# Designing a minibinder against Lsr2

Target, an Lsr2 family protein from Actinomycetes: MARKEIKTYIVTDDFTGEEIPEDEAVSINFSYGGQAFEIDLSKKNAAKLDDLIAPYIDKARRVRSSSPAPARRSSSASKKHDLDAVRTWARANGHTVSDRGRVAQTILDAYEKAN

Starting design, a 94-residue minibinder: SSRYTMMFLTIVYSRRLAEEAADAFRDAIEDELADADDLEMEVLVINLGGDDEDGIFLIYIRAEFEADGDDARELKRDARDAYNAVVARVARRQ

The binder's first strand pairs with the target strand running from V26 to S31. Its second and third strands meet helical target residues D50, I53 and Y56 and loop residues R62 and V63, while its second helix reaches target E22, A36 and E38.

All structures and binding outcomes here are computed, and none has been measured. Each trial is compared with the baseline, the best design so far. Substitutions always refer to the binder.

## Trial 1

Q: Is I46A + R80L predicted to lose or gain affinity?

A: It is predicted to lose affinity. In the baseline, binder I46 on strand 2 rests against target Y56, and binder R80 on helix 2 forms a salt bridge with target E38. Alanine offers less surface and leucine has no charge, but the variant cannot be docked reliably, so neither can be singled out.

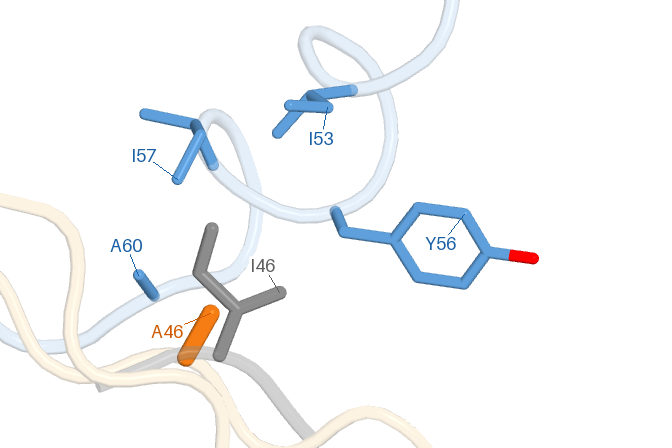
I46A beside target I53, Y56, I57 and A60, with the old side chain gray, the new one orange and target residues blue. Throughout, dashed lines are the polar contacts of just the one model drawn; the text goes by what most predictions agree on, which may be fewer bonds.

## Trial 2

Q: True or false: A22L + R77M would cost the binder some predicted binding.

A: False; predicted binding is retained. Neither helical position holds the target steadily beforehand. Binder L22 only grazes target V63, and binder M77 finds no partner. The pose shifts, bringing binder L44 against target I57, but the baseline stands.

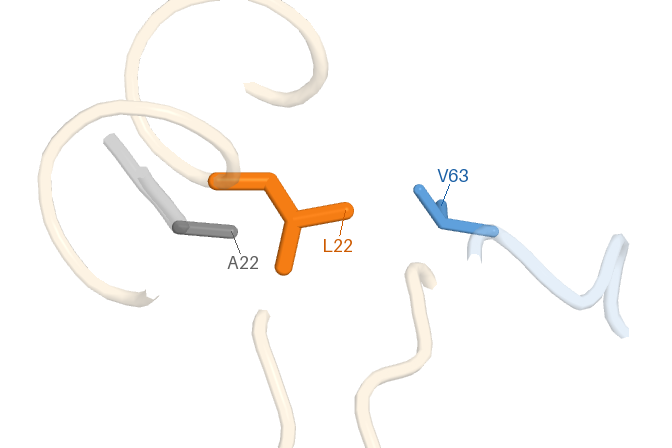
A22L near target V63.

## Trial 3

Q: Is L9A + A22Q + D23E expected to enhance or reduce affinity?

A: It is expected to reduce it. Binder L9 on strand 1 makes backbone hydrogen bonds with target N29 and S31, whereas the two helix 1 positions have no lasting contacts. Alanine favors strands less than leucine and might weaken the pairing, though with no dependable pose this is conjecture.

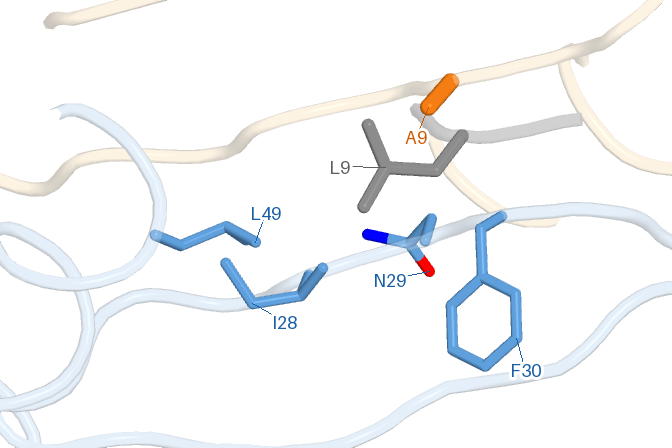
L9A with target I28, N29, F30 and L49.

## Trial 4

Q: Does L9F + R26E + R62K lose or gain affinity in the model?

A: Neither. Binder F9 keeps the backbone bonds and adds hydrophobic contact with target I28, F30, L49 and I53. Binder E26 on helix 1 pairs with target R64, and binder K62 on strand 3 preserves the salt bridge to target D50. Binder K76 loses its bridge to target E22, perhaps offsetting the additions. The baseline stays.

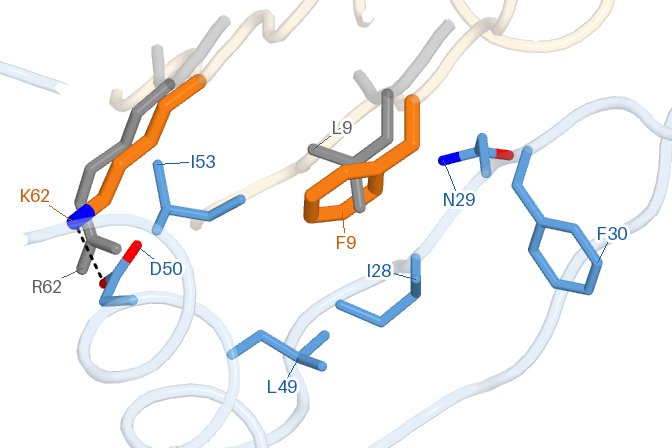
L9F and R62K with target I28, F30, L49, D50 and I53.

## Trial 5

Q: True or false: E32Q + Y83V would weaken modelled binding.

A: False; modelled binding is about the same. Binder Y83 on helix 2 lies against target N29 and F30 and hydrogen-bonds to the backbone of target S31. Valine does none of this, and binder Q32 gives up a faint touch on target R102. New polar contacts, including binder K76 with target S27, may compensate. Neither substitution is kept.

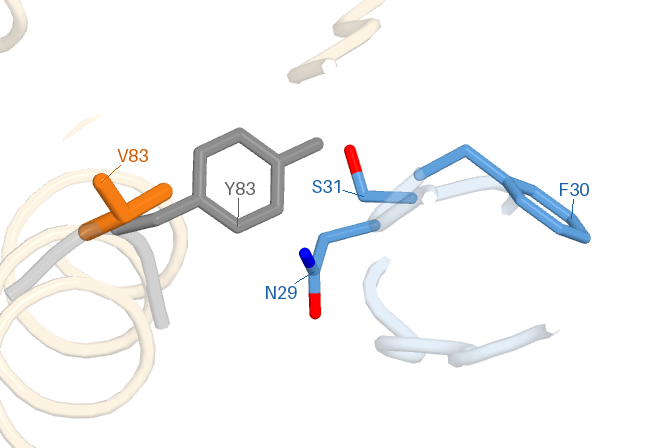
Y83V beside target N29, F30 and S31.

## Trial 6

Q: Should E42K + Y83K raise or lower predicted affinity?

A: Predicted affinity falls, and no reliable pose emerges. Binder E42 on strand 2 has no steady partner to lose, and trial 5 suggests that the tyrosine's contacts can be spared. The added positive charge may be the trouble, at either position.

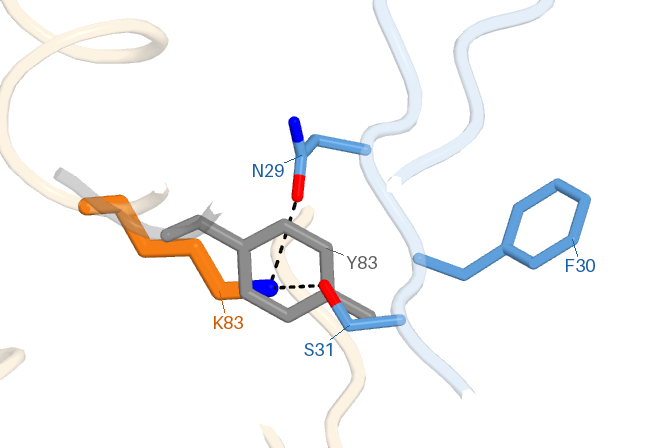
Y83K beside target N29, F30 and S31.

## Trial 7

Q: Is E19F + E74V + R77I predicted to lose or gain affinity?

A: Predicted affinity is essentially unchanged, so the baseline holds. None of these helical positions engages the target beforehand, and afterwards only binder F19 brushes target V63. Hydrophobic side chains presumably add little without a surface to bury against.

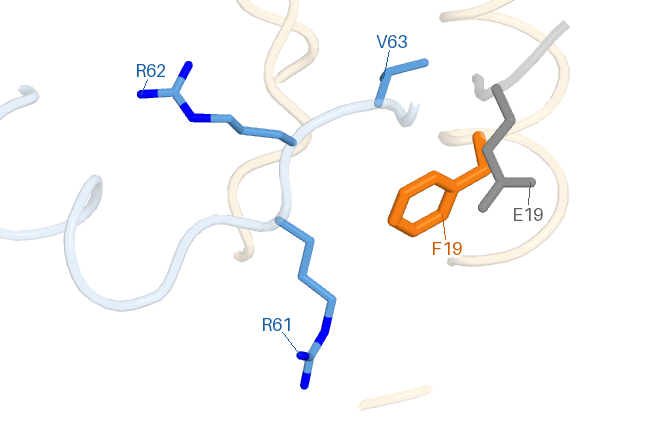
E19F near target R61, R62 and V63.

## Trial 8

Q: True or false: V43N + R73M + R80K would cost some predicted binding.

A: True, predicted binding drops. On helix 2, binder M73 still touches target Y9 and E22 but cannot form arginine's salt bridge, while binder K80 keeps the bridge to target E38. Binder N43 on strand 2, like the valine, has no steady partner. The pose shifts and binder R62 loses its bridge to target D50. Binder D70 gains one with target K7, apparently too little to compensate.

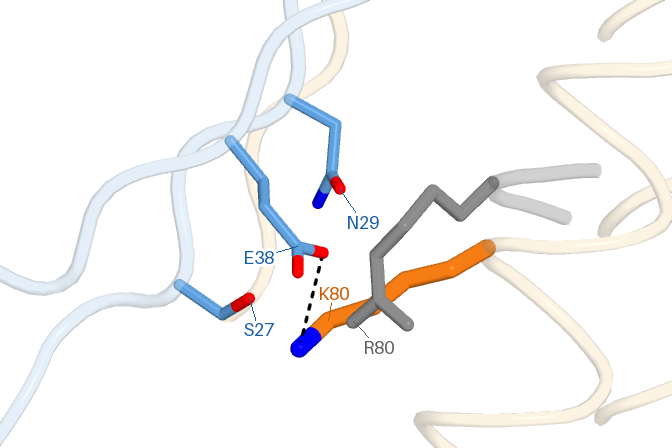
R80K with target S27, N29 and E38.

## Trial 9

Q: Is M7W + I11L + E40R expected to enhance or reduce affinity?

A: It is expected to enhance it, and this becomes the baseline. Binder M7 on strand 1 touches target V26 and I28. Tryptophan keeps those contacts and the strand pairing, and its broad ring also reaches target A46, L49 and D50 on the helix. Binder position 11 still only skims target S31, and position 40 stays unengaged. Tryptophan is thus the likeliest contributor, although it is not tested alone.

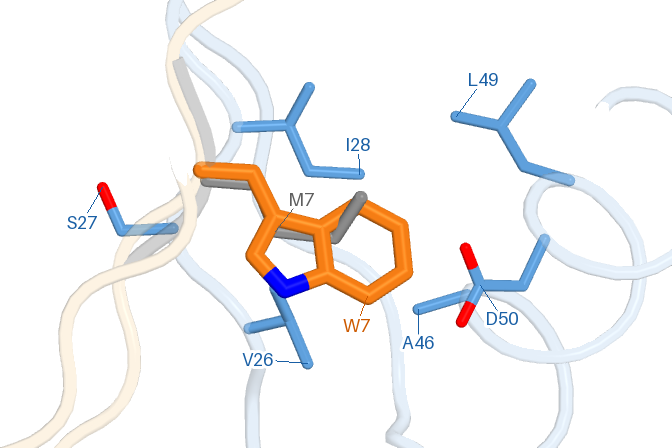
M7W among target V26, I28, A46, L49 and D50.

## Trial 10

Q: Does L44Y + G69A lose or gain affinity in the model?

A: It gains modelled affinity, and both substitutions carry forward. Binder L44 on strand 2 contacts target I57 and R62. Tyrosine adds target A60 and a hydrogen bond to target R62. On helix 2, binder A69 settles against target K7 and Y9, where glycine hardly made contact. Either may help, and the gain comes even though binder R80 loses its salt bridge to target E38.

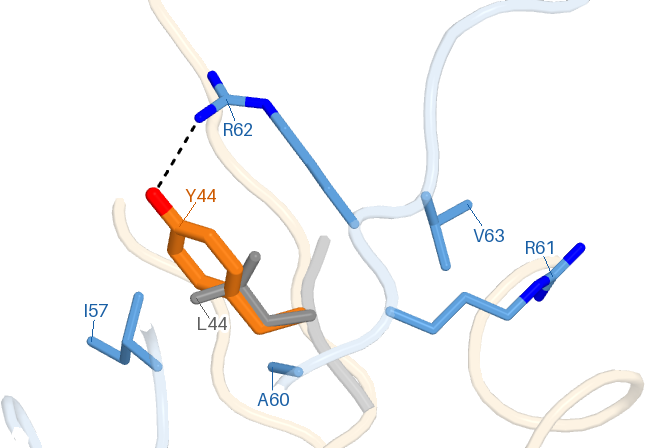
L44Y with target I57, A60 and R62.

## Trial 11

Q: True or false: D23E + I46A would weaken predicted binding.

A: False; predicted binding improves, giving a new baseline. Binder A46 keeps isoleucine's contact with target Y56 but lets go of target A60. Binder position 23 merely grazes target V63 before and after, and binder Y44 loses its hydrogen bond. These contacts do not explain the gain. Both substitutions appeared earlier in weaker combinations, so their companions or the surrounding sequence evidently matter.

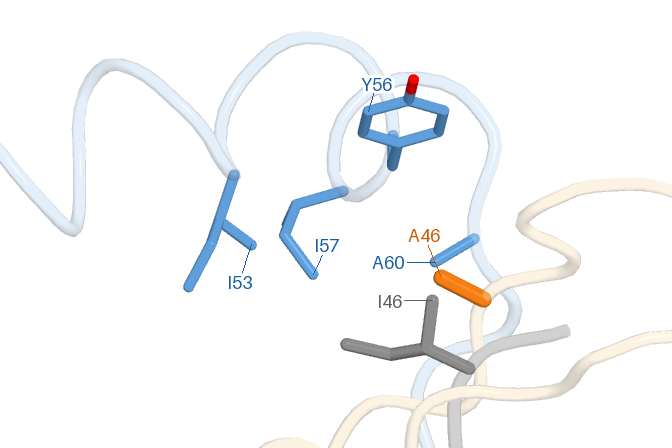
I46A beside target I53, Y56, I57 and A60.

## Trial 12

Q: Is R26W + D71Q + K76D expected to enhance or reduce affinity?

A: It is expected to reduce it, and the pose shifts. Binder W26 loses arginine's hydrogen bond to the backbone of target R64, and binder Q71 loses a slight touch on target R100. Binder K76 forms a salt bridge with target E22, whereas aspartate puts a like charge there. That repulsion plausibly contributes, despite a new hydrogen bond to target S27.

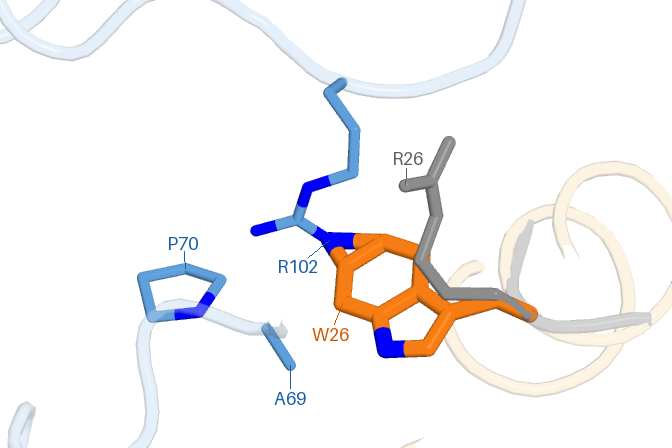
R26W near target A69, P70 and R102, with the old binder laid onto the new pose.

## Trial 13

Q: Is E32Y + E42F predicted to lose or gain affinity?

A: Neither, by prediction, and the baseline remains. Binder E32 and E42 now form salt bridges with target R102 and R62, respectively. The aromatic replacements break both, with only binder F42 faintly touching the target. These bridges to loop residues seem dispensable, perhaps because water competes for them.

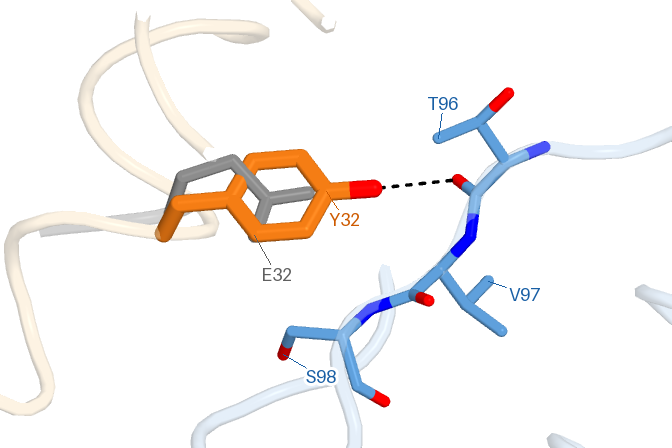
E32Y near target T96, V97 and S98, with the old binder laid onto the new pose.

## Trial 14

Q: True or false: W7I + Y44L + A69D would cost some predicted binding.

A: True, and the predicted loss is large. Binder I7 keeps the strand pairing but falls short of target A46, L49 and D50. Binder L44 no longer reaches target A60. Binder D69 loses alanine's contact with target Y9, as does its neighbor, binder D70. Several parts of the interface loosen at once.

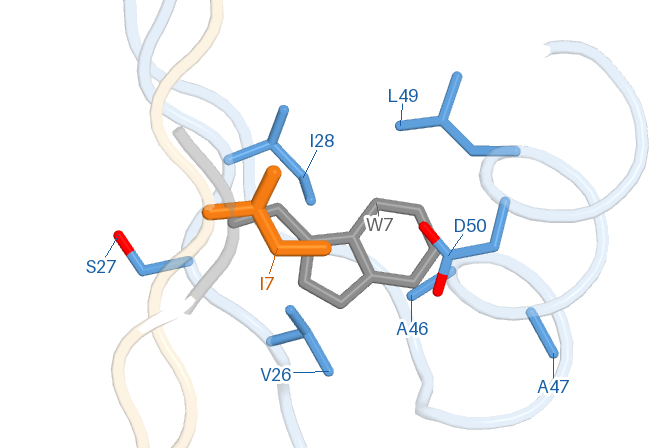
W7I with target V26, I28, A46, L49 and D50.

## Trial 15

Q: Is W7I + Y44L expected to enhance or reduce affinity?

A: It is expected to reduce it, though less than in trial 14. The smaller side chains again give up the same contacts, supporting a role for at least one aromatic ring. Because the two variants differ only by A69D, that substitution accounts for the extra loss. A charged group probably fits poorly where alanine's methyl meets target Y9.

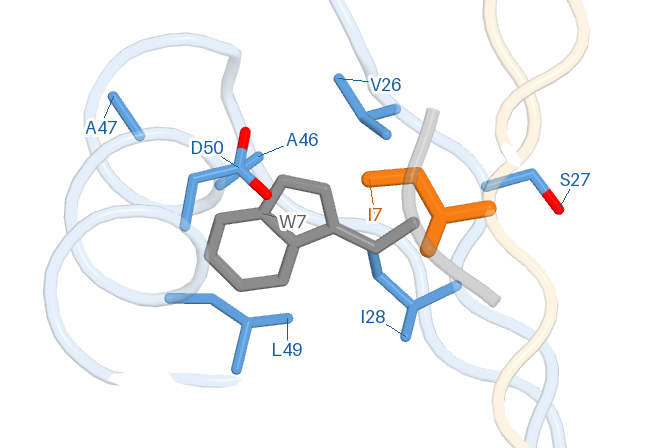
W7I with target V26, I28, A46, L49 and D50.

## Trial 16

Q: Does E19Q + D68L + D70E lose or gain affinity in the model?

A: Modelled affinity stays about level, so nothing is kept. Binder D70 has a salt bridge to target K7 and a hydrogen bond to target Y9, and the longer glutamate loses both. Binder Q19 makes firmer contact with target R61, possibly compensating. Binder loop position 68 stays uninvolved.

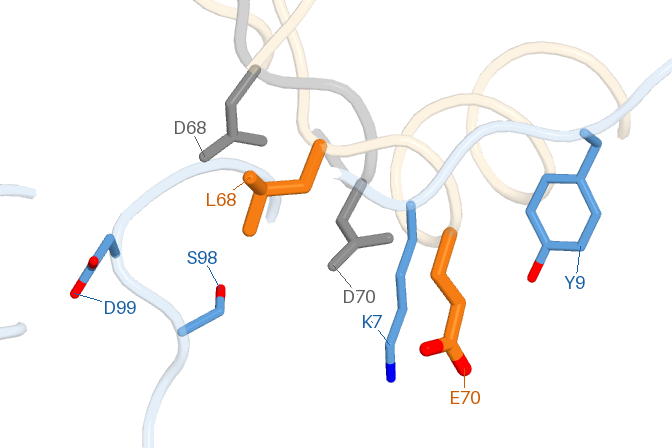
D70E and D68L with target K7, Y9, S98 and D99.

## Trial 17

Q: True or false: S1W + D37E would weaken predicted binding.

A: True, predicted binding falls sharply. Both positions lie in binder loops with little or no target contact. Afterwards, binder W1 lies against target R100 and G101, while binder E37 and E66 also engage target R100. The contacts leave the loss unexplained, a reminder that touching more target need not help.

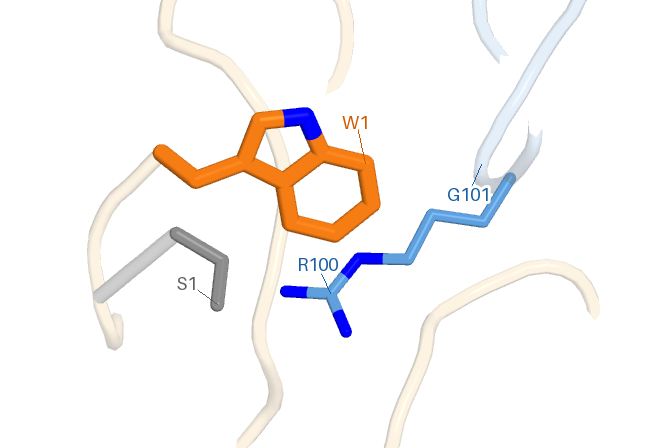
S1W beside target R100 and G101.

## Trial 18

Q: Is Y4N + L11K expected to enhance or reduce affinity?

A: It is expected to reduce it greatly. Binder Y4 on strand 1 lies against target E22 and D23, and the small asparagine reaches neither. Binder K11 just skims target S31, as leucine does, and binder D70 slips from target Y9. Losing the ring is the most visible explanation, but lysine could also unsettle the strand.

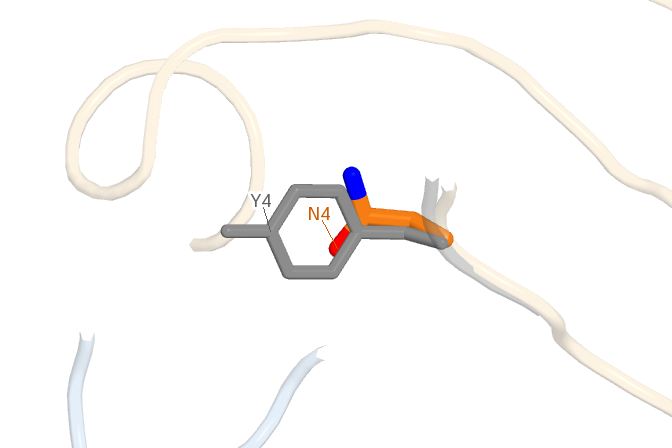
Y4N, with the old binder laid onto the new pose and no target residue close enough to draw.

## Trial 19

Q: Is V43L + N84L predicted to lose or gain affinity?

A: It is predicted to lose affinity. Binder V43 now touches target V63 and pairs with its backbone. With leucine, both interactions vanish and the pose shifts. Binder position 84 on helix 2 keeps its contact with target A36. Valine's branching favors strands and may suit position 43, which would also fit the loss with V43N in trial 8, though neither change is isolated.

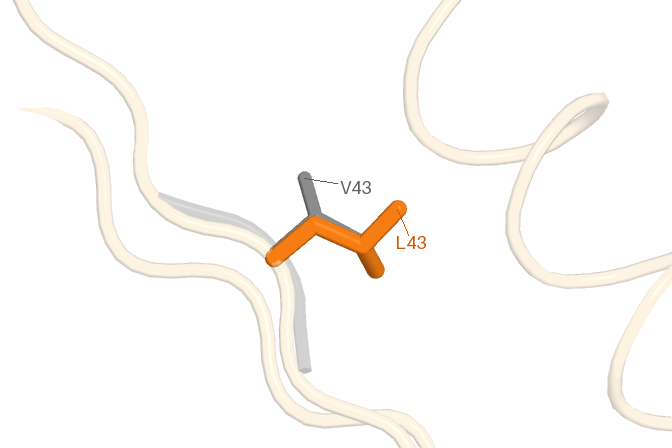
V43L, with the old binder laid onto the new pose and no target residue close enough to draw.

## The final design

The best design comes from trial 11 and carries M7W + I11L + D23E + E40R + L44Y + I46A + G69A. Its predicted binding is far better than the starting design's, and its interface is modelled with confidence.

Final sequence: SSRYTMWFLTLVYSRRLAEEAAEAFRDAIEDELADADDLRMEVYVANLGGDDEDGIFLIYIRAEFEADADDARELKRDARDAYNAVVARVARRQ

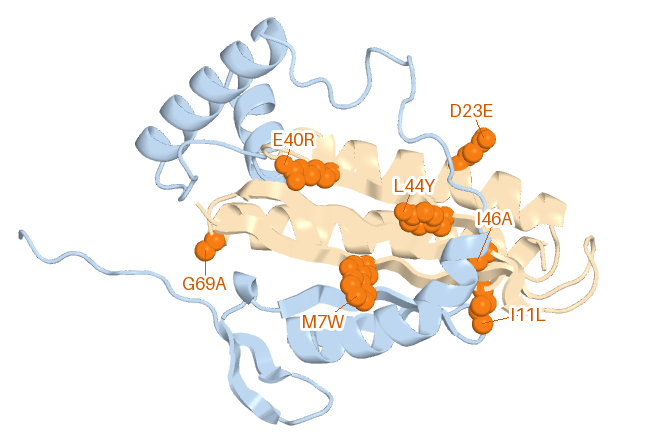
The final complex, with the target pale blue, the binder pale orange and side chains that differ from the start as orange spheres.

## What this target wants

The predictions favor backbone pairing in two places: binder positions 5, 7 and 9 with target S27, N29 and S31, and binder positions 43 and 45 with target V63 and R61. Valine at binder 43 appears to suit this arrangement.

Around that pairing they favor aromatic side chains: binder W7 spanning the target's strand and helix, binder Y44 against target I57, A60 and R62, and binder Y4 against target E22 and D23. Small alanines fit at binder 69, beside target Y9, and at binder 46, beside target Y56. The best design also keeps positive binder residues at 62 and 76, facing target D50 and E22.

The clearest thing to avoid is aspartate at binder 69. Evidence from combined substitutions also argues against shrinking the aromatics at binder 4, 7 and 44, placing an acid opposite target E22, or crowding target R100. Hydrophobic additions at binder helix positions that scarcely meet the target bring no predicted benefit.